# Tuning a nanobody against a DUF4177 domain-containing protein

The target is a DUF4177 domain-containing protein, or possibly one domain of it. Its binding site spans a helix with charged side chains, nearby strands and a loop carrying a tyrosine.

Target sequence: MDGMVAWEYALLVRRYQGQGRNFHVSFIWYGPDGSRTDITAYGDTAIAHLNRAGREGWELVSAAEDVNNVQGSTEVHRYHLKRPVP

Starting nanobody: QVQLQESGGGLVQPGGSLRLSCAASGFAISSVDMYWVRQAPEKGLEWVSTIEYLRGSKYYKDSVKGRFTVSRDNAKNTLYLQMNSLKPEDAAQYYCATLNPTSTRAKSYRGQGTQVTVSS

Here is the predicted structure of the unmutated complex.
């Protein structure tokens, strides 16, 4: 039992939505406590946000994308992360 | 208590320069990533620059590369943004910011900002 690692999880959601030249990108962080934080202003790319998370001890577990092209472009990319509970 | 206070904004002609300062208290700026963000009228907050704590690497939005330089003075706990060759599109309220300076939860902090105006 001693030395067991417990994991906590977070979710980074990148949403890309728009038509023509009016594209909007957002980044939302869902923390282990279920809190939601808009972090769009802290980087323009998913990799910038993932590298920030890595500096805080987060490891990428999986990534998934969902694309809807019916009435304009909508892309949602979900990045699941874990780290040892501090 | 975490506090951030921006200063150094003002009115400048196109091609001019300004140096923004951000005094931090309640945490060490050397221990967290620090950001410059800006907001123009009718627009959302926009990323400008990052200085990461681990290696001190500096990153810039493409439109400001070569014109803006982020730096910090850890002894004064102060972040700087040197802005050269200013353009009308750089006019905005500028904020320094950080995420999670003292918390295990995602939490953002920024000051009240300082206005940069570029007149033609």
């Amino acid at each position: 039992m001693d030395g067991m690692v417990a994991w906590e999880y977070a979710l980074l959601v990148r949403r890309y939505q728009g038509q023509g030249r009016n594209f909007h990108v957002s980044f939302i962080w869902y923390g282990p406590d279920g809190s939601r934080t808009d972090i769009t202003a802290y980087g323009d790319t998913a990799i910038a946000h993932l590298n920030r998370a890595g500096r805080e001890g987060w490891e990428l577990v999986s990534a998934a994308e969902d694309v809807n092209n019916v009435q304009g472009s909508t892309e949602v990319h979900r990045y699941h992360l874990k780290r040892p509970v501090p | 208590q975490v506090q951030l206070q921006e200063s150094g904004g003002g009115l400048v002609q196109p091609g001019g320069s300004l140096r923004l300062s951000c005094a931090a208290s309640g945490f060490a700026i050397s221990s967290v990533d620090m950001y410059w963000v800006r907001q123009a009228p009718e627009k959302g907050l926009e990323w400008v620059s990052t200085i990461e704590y681990l290696r001190g690497s500096k990153y810039y939005k493409d439109s400001v590369k070569g014109r803006f330089t982020v730096s910090r003075d850890n002894a004064k706990n102060t972040l700087y943004l040197q802005m050269n060759s200013l353009k009308p599109e750089d006019a905005a309220q500028y904020y320094c910011a950080t995420l999670n300076p003292t918390s295990t939860r995602a939490k953002s902090y920024r000051g009240q900002g300082t206005q940069v105006t570029v007149s033609s």

All structures and binding effects here are computed predictions, not laboratory measurements. Residues are numbered sequentially along each chain, without an antibody numbering scheme.

At the start, binder framework residues V37, L45 and W47 cover the target loop from A41 to D44, while the binding loops (CDR1, CDR2 and CDR3) reach target residues including Y42 and R55. Every substitution is in the binder, and each mutant is compared with the baseline, the best design so far.

1. If Y35→F is made, is the result a stronger or weaker binder? Weaker, by prediction. In the baseline, this CDR1 tyrosine rests against target Y42. Phenylalanine keeps the ring and drops only the hydroxyl, suggesting that a polar group matters here, but the mutant cannot be placed reliably enough for contacts to explain the loss.

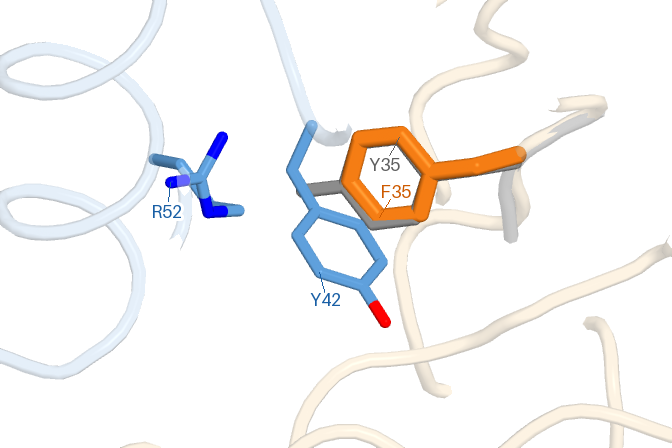
Y35→F near target Y42 and R52, with the old side chain gray, the new one orange and target residues blue. The close-ups each come from a single predicted structure, whose polar contacts are dashed; the text counts only contacts that most of the models share.

2. What is the verdict on Y35→P: tighter, looser or the same binding? Far looser, in the model. Proline removes the aromatic ring that meets target Y42 and constrains the backbone. Either could hurt, though the mutant's position on the target is too uncertain to tell.

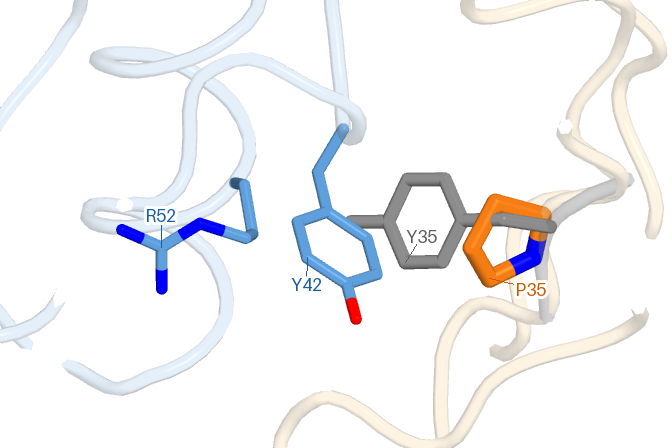
Y35→P laid onto the baseline pose, with target Y42 and R52.

3. Will D33→Q/L99→W let the binder engage the target more strongly? No, predicted binding is far weaker. Binder D33 in CDR1 forms a salt bridge with target R55, and L99 in CDR3 nestles among target I39, Y42 and R52. Lost charge and added bulk are both plausible causes, but there is no dependable structure to separate them.

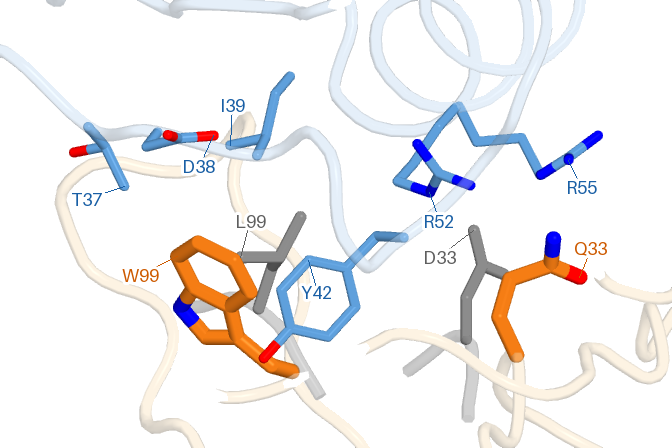
D33→Q/L99→W with target I39, Y42, R52 and R55.

4. Does N100→S/P101→V outperform the baseline in binding the target? Yes, it is predicted to, and both substitutions are carried forward. Neither original CDR3 residue holds a steady contact. Now S100 hydrogen bonds to target E56, while V101 lies against target W29 and E56 and makes backbone hydrogen bonds to E56 and W58. Binder T102 also bonds to target E56 and R83, although A106 lets go of target W29 and T37. Replacing proline frees a backbone NH and may let the loop settle differently, but the credit belongs to the pair.

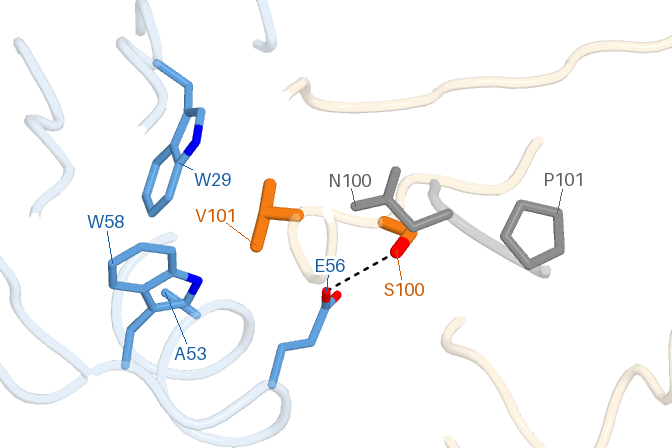
N100→S/P101→V with target W29, A53, E56 and W58, the old binder laid onto the new pose.

5. Can L54→R/R105→Y be regarded as beneficial for engagement? No, it is computed to be detrimental. Position 54 in CDR2 only grazes target R55 either way, though arginine brings a like charge near it. In CDR3, R105 has a salt bridge to target D33 and leans on S35, whereas tyrosine merely brushes S35. Hydrogen bonds from binder Y53 and T102 also disappear, and the blame cannot be pinned on one substitution.

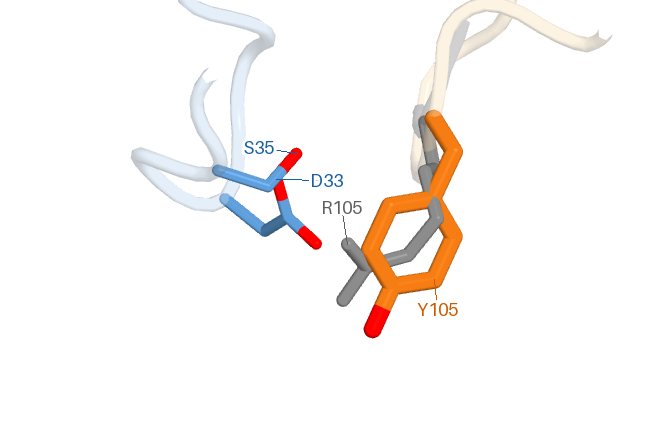
R105→Y with target D33 and S35.

6. Should K58→T/S108→E be considered a gain-of-binding mutant? Yes, it gains predicted binding and becomes the baseline. S108 in CDR3 hardly reaches target Y42, but the longer glutamate lies against it and forms a hydrogen bond, as suits a carboxylate beside a tyrosine. Position 58 in CDR2 has no steady contact before or after, so E108 is the likelier contributor, though it is not tested alone.

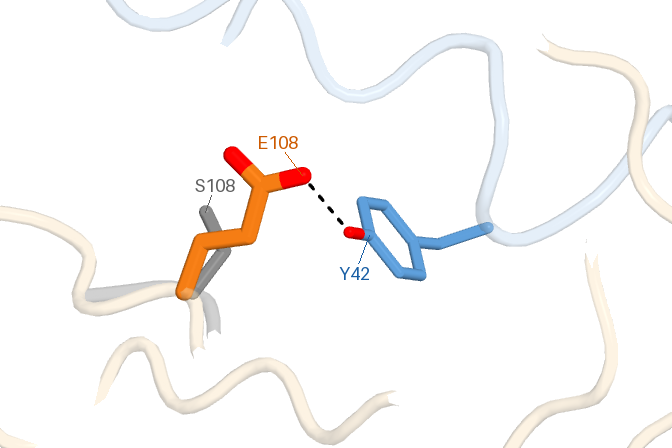
S108→E with target Y42.

7. Would S103→W/E108→T make a stronger or weaker binder? A weaker one, the model says. At CDR3 position 103, both serine and tryptophan only skim target R83. Threonine at 108 still touches target Y42 but loses the hydrogen bond, perhaps because it is too short. Binder Y35 also loses a hydrogen bond that it makes to target R52 in the baseline.

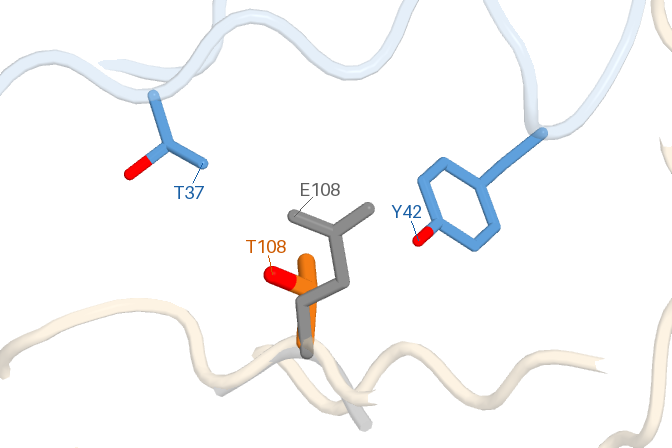
E108→T with target T37 and Y42.

8. Is binding tighter, looser or the same with Y35→W/L99→R? Far looser, by prediction. Binder Y35 and L99 both contact target Y42 and R52, and L99 also meets I39. Arginine at 99 would put a positive charge in a partly hydrophobic spot beside target R52, while tryptophan adds bulk next door. This remains inference, since the mutant has no trustworthy pose.

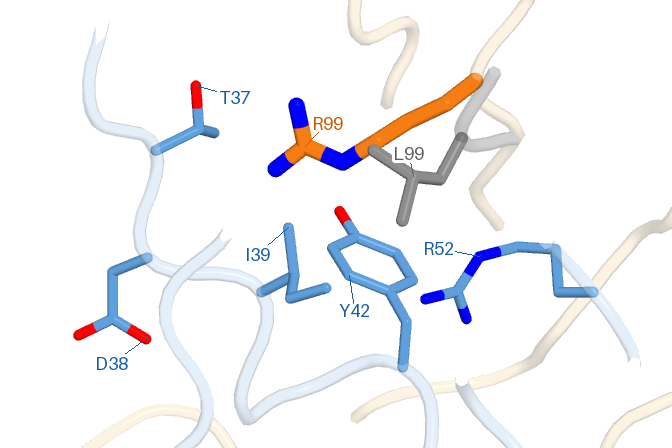
L99→R laid onto the baseline pose, with target I39, Y42 and R52.

9. Will E52→R give the binder a stronger hold? No, the modelled hold is weaker. This CDR2 glutamate sits against target R55, whereas the new arginine makes only a glancing contact with target N51. Binder D33, Y53 and L54 all lose interactions with R55, although binder S31 gains a backbone hydrogen bond to it. Reversing the charge probably spoils an acidic setting that suits the target's arginine.

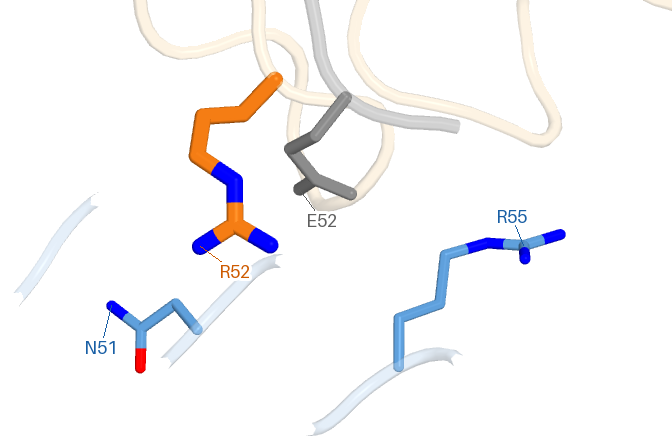
E52→R with target N51 and R55.

10. Is it fair to say that T102→R outperforms the baseline? Yes, it does in predicted binding, and the substitution is kept. This CDR3 position retains its backbone hydrogen bonds to target E56 and R83, and trades threonine's additional hydrogen bond to E56 for packing against that residue. A positive side chain plausibly suits this acidic neighbor. Elsewhere, binder E52 regains a salt bridge with target R55, and V101 reaches target A53.

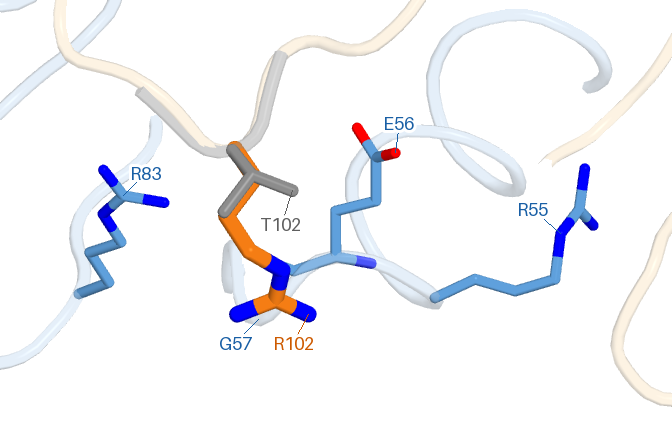
T102→R with target R55, E56, G57 and R83.

11. Is D33→G/L99→W beneficial for engaging the target? No, it is predicted to be highly detrimental. Glycine gives up binder D33's salt bridge with target R55 and scarcely meets R52. Tryptophan keeps leucine's contacts with target I39, Y42 and R52, and even adds a backbone hydrogen bond to R52. The lost salt bridge is a natural suspect, but both mutants that remove it also carry L99→W, so the effects stay entangled.

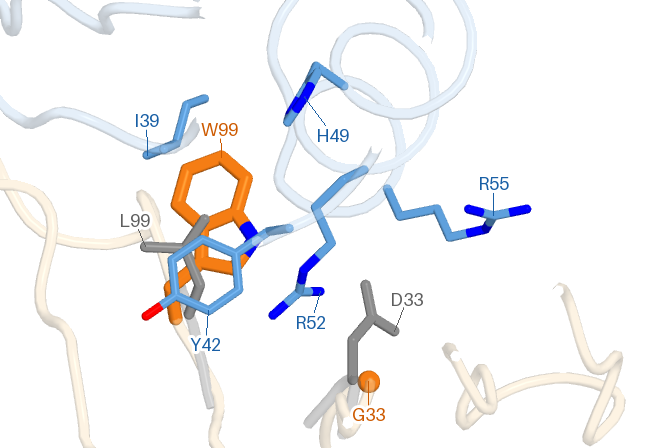
D33→G/L99→W with target I39, Y42, R52 and R55.

12. Does Y35→W/V101→M count as a gain of binding? No, the computed effect is about neutral, and the baseline stands. Tryptophan contacts target Y42 and R52, with a hydrogen bond to the Y42 backbone replacing tyrosine's bond to R52. Methionine keeps valine's contact with target W29 and its backbone bonds, adds one to R83, and shifts from A53 and E56 toward I39 and R52. Each substitution preserves the general chemistry of its position, which may explain the tolerance.

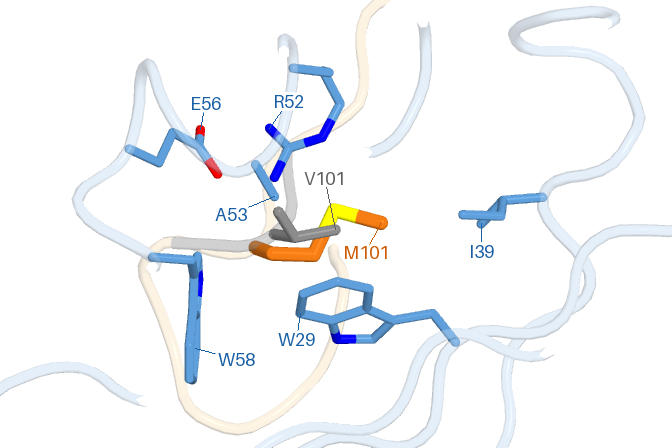
V101→M with target W29, I39, R52, A53, E56 and W58.

13. If Y53→H/V101→K is made, is the binder stronger or weaker? Weaker, according to the prediction. Position 53 in CDR2 stays at the fringe, near target R55. Lysine at 101 touches target E56 but loses valine's contacts with W29 and A53 and its backbone bonds to E56 and W58. Binder Y35 and L99 also lose interactions with target R52. A charged side chain seems poorly suited to valine's hydrophobic seat, though histidine may contribute.

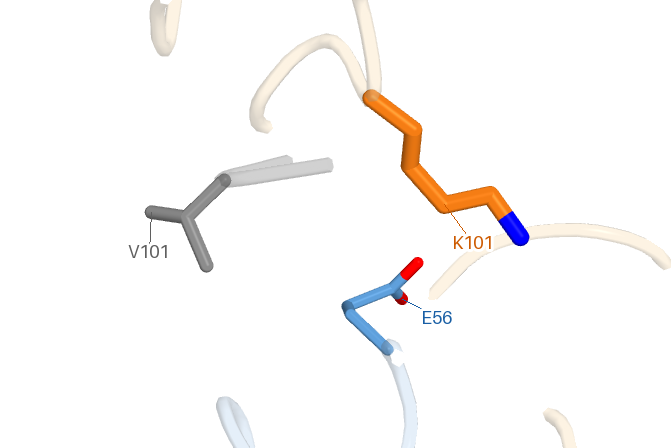
V101→K with target E56, the old binder laid onto the new pose.

14. What is the verdict on Y35→R: tighter, looser or unchanged? Far looser, as modelled. Arginine still lies against target Y42 and bonds to its backbone, but tyrosine's hydrogen bond to target R52 gives way to two positive charges close together. Binder W47 also loses contact with target Y42 and G43. Repulsion is the likely cause, and hydrogen bonding alone appears insufficient at this position.

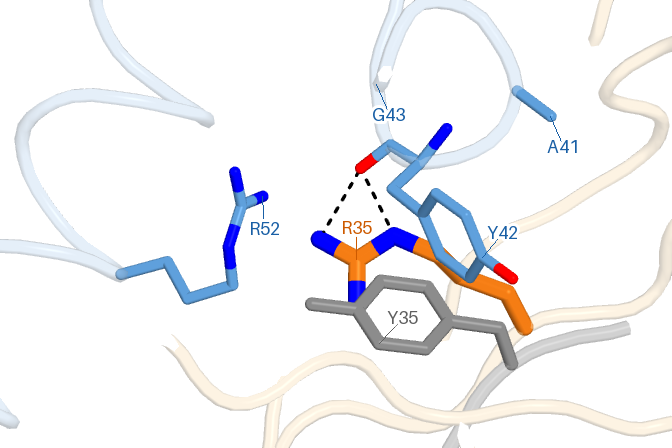
Y35→R with target A41, Y42, G43 and R52.

15. Does V101→H/R102→Y bind better than the baseline? No, it is predicted to underperform by a wide margin. Histidine loses valine's packing and backbone bonds, leaving a faint contact with target E56. Tyrosine at 102 now meets target W29, R52, E56 and W58 and bonds to R52 and W58, but the backbone bonds to E56 and R83 vanish, as does binder S100's bond to E56. The loop appears to adopt a less favorable arrangement.

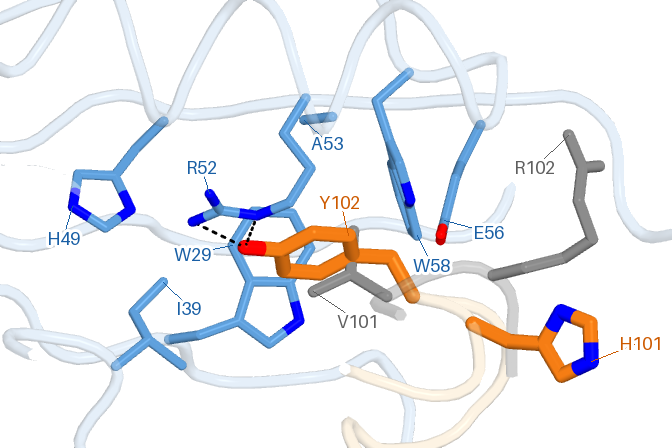
V101→H/R102→Y with target W29, R52, A53, E56 and W58.

16. Can R105→K be called beneficial? No, it is inconsequential for predicted binding and is not kept. Arginine forms a salt bridge with target D33 and rests on S35, while lysine only brushes both. That this costs so little suggests these contacts carry little weight.

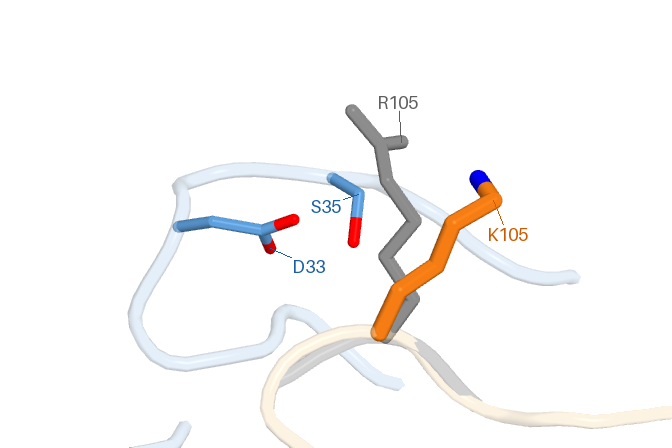
R105→K with target D33 and S35.

17. Should R105→Q be considered a gain-of-binding mutant? No, computed binding is about level, so arginine stays. Glutamine replaces the salt bridge to target D33 with a hydrogen bond and keeps the contact with S35. A positive charge thus seems dispensable here, so its loss alone is unlikely to explain the L54→R/R105→Y result.

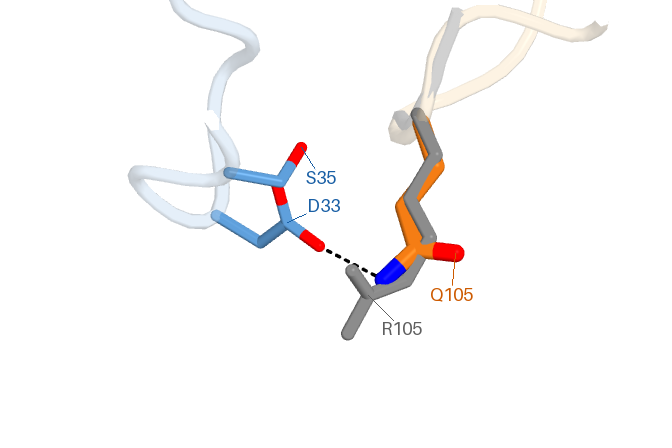
R105→Q with target D33 and S35.

18. Would T104→D give a stronger or weaker binder? Neither; predicted binding is comparable, and the baseline is unchanged. Both side chains at this CDR3 position sit against target D33, and the mutant adds a hydrogen bond between the two backbones. Bringing two acidic residues together may offset that bond, though the contacts do not settle it.

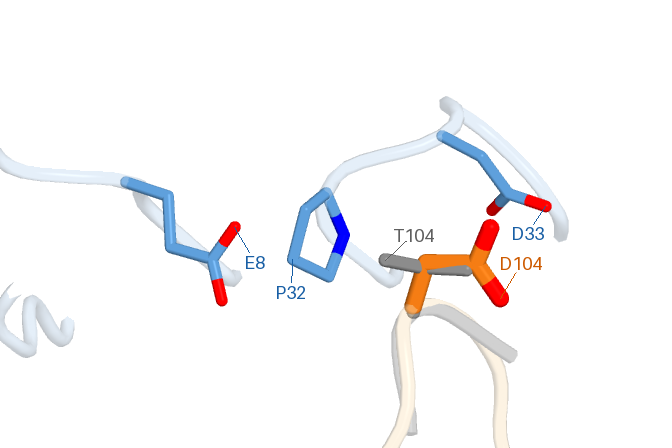
T104→D with target E8, P32 and D33.

The best design in the series carries K58→T/N100→S/P101→V/T102→R/S108→E. It is predicted to bind far better than the start, with moderate confidence in its modelled interface.

Final sequence: QVQLQESGGGLVQPGGSLRLSCAASGFAISSVDMYWVRQAPEKGLEWVSTIEYLRGSTYYKDSVKGRFTVSRDNAKNTLYLQMNSLKPEDAAQYYCATLSVRSTRAKEYRGQGTQVTVSS

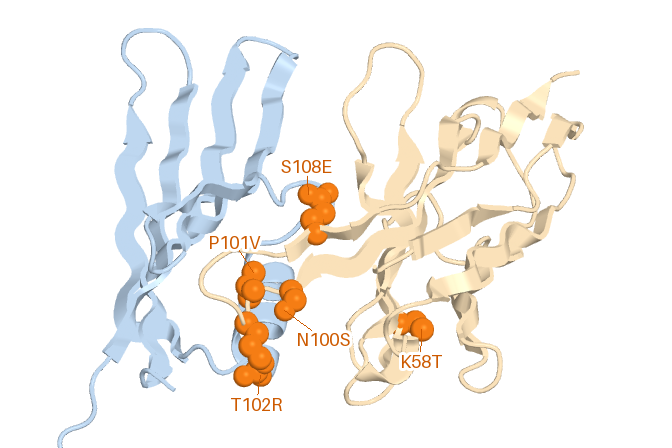
The final complex, with the target pale blue, the binder pale orange and side chains that differ from the start as orange spheres.

The predictions favor a binder that surrounds target Y42 and its loop. Binder V37, L45, W47, A97 and L99 supply the hydrophobic surface, and glutamate at 108 adds a hydrogen bond. Position 35 seems to want an aromatic ring that can also hydrogen bond: tyrosine serves, and tryptophan is tolerated alongside V101→M. Along the helix, the favored designs keep acidic binder residues at 33 and 52 facing target R55. In CDR3, they combine serine at 100, a hydrophobic side chain at 101 against target W29, and arginine at 102, with backbone bonds to target E56, W58 and R83. Binder positions 104 and 105 accept some polar alternatives.

The predictions argue against arginine at binder positions 35 and 52, near the target's own arginines, and against phenylalanine or proline at 35. On the less direct evidence of paired substitutions, they also disfavor arginine or tryptophan at 99, lysine or histidine at 101, and removing the acid at 33 or 108.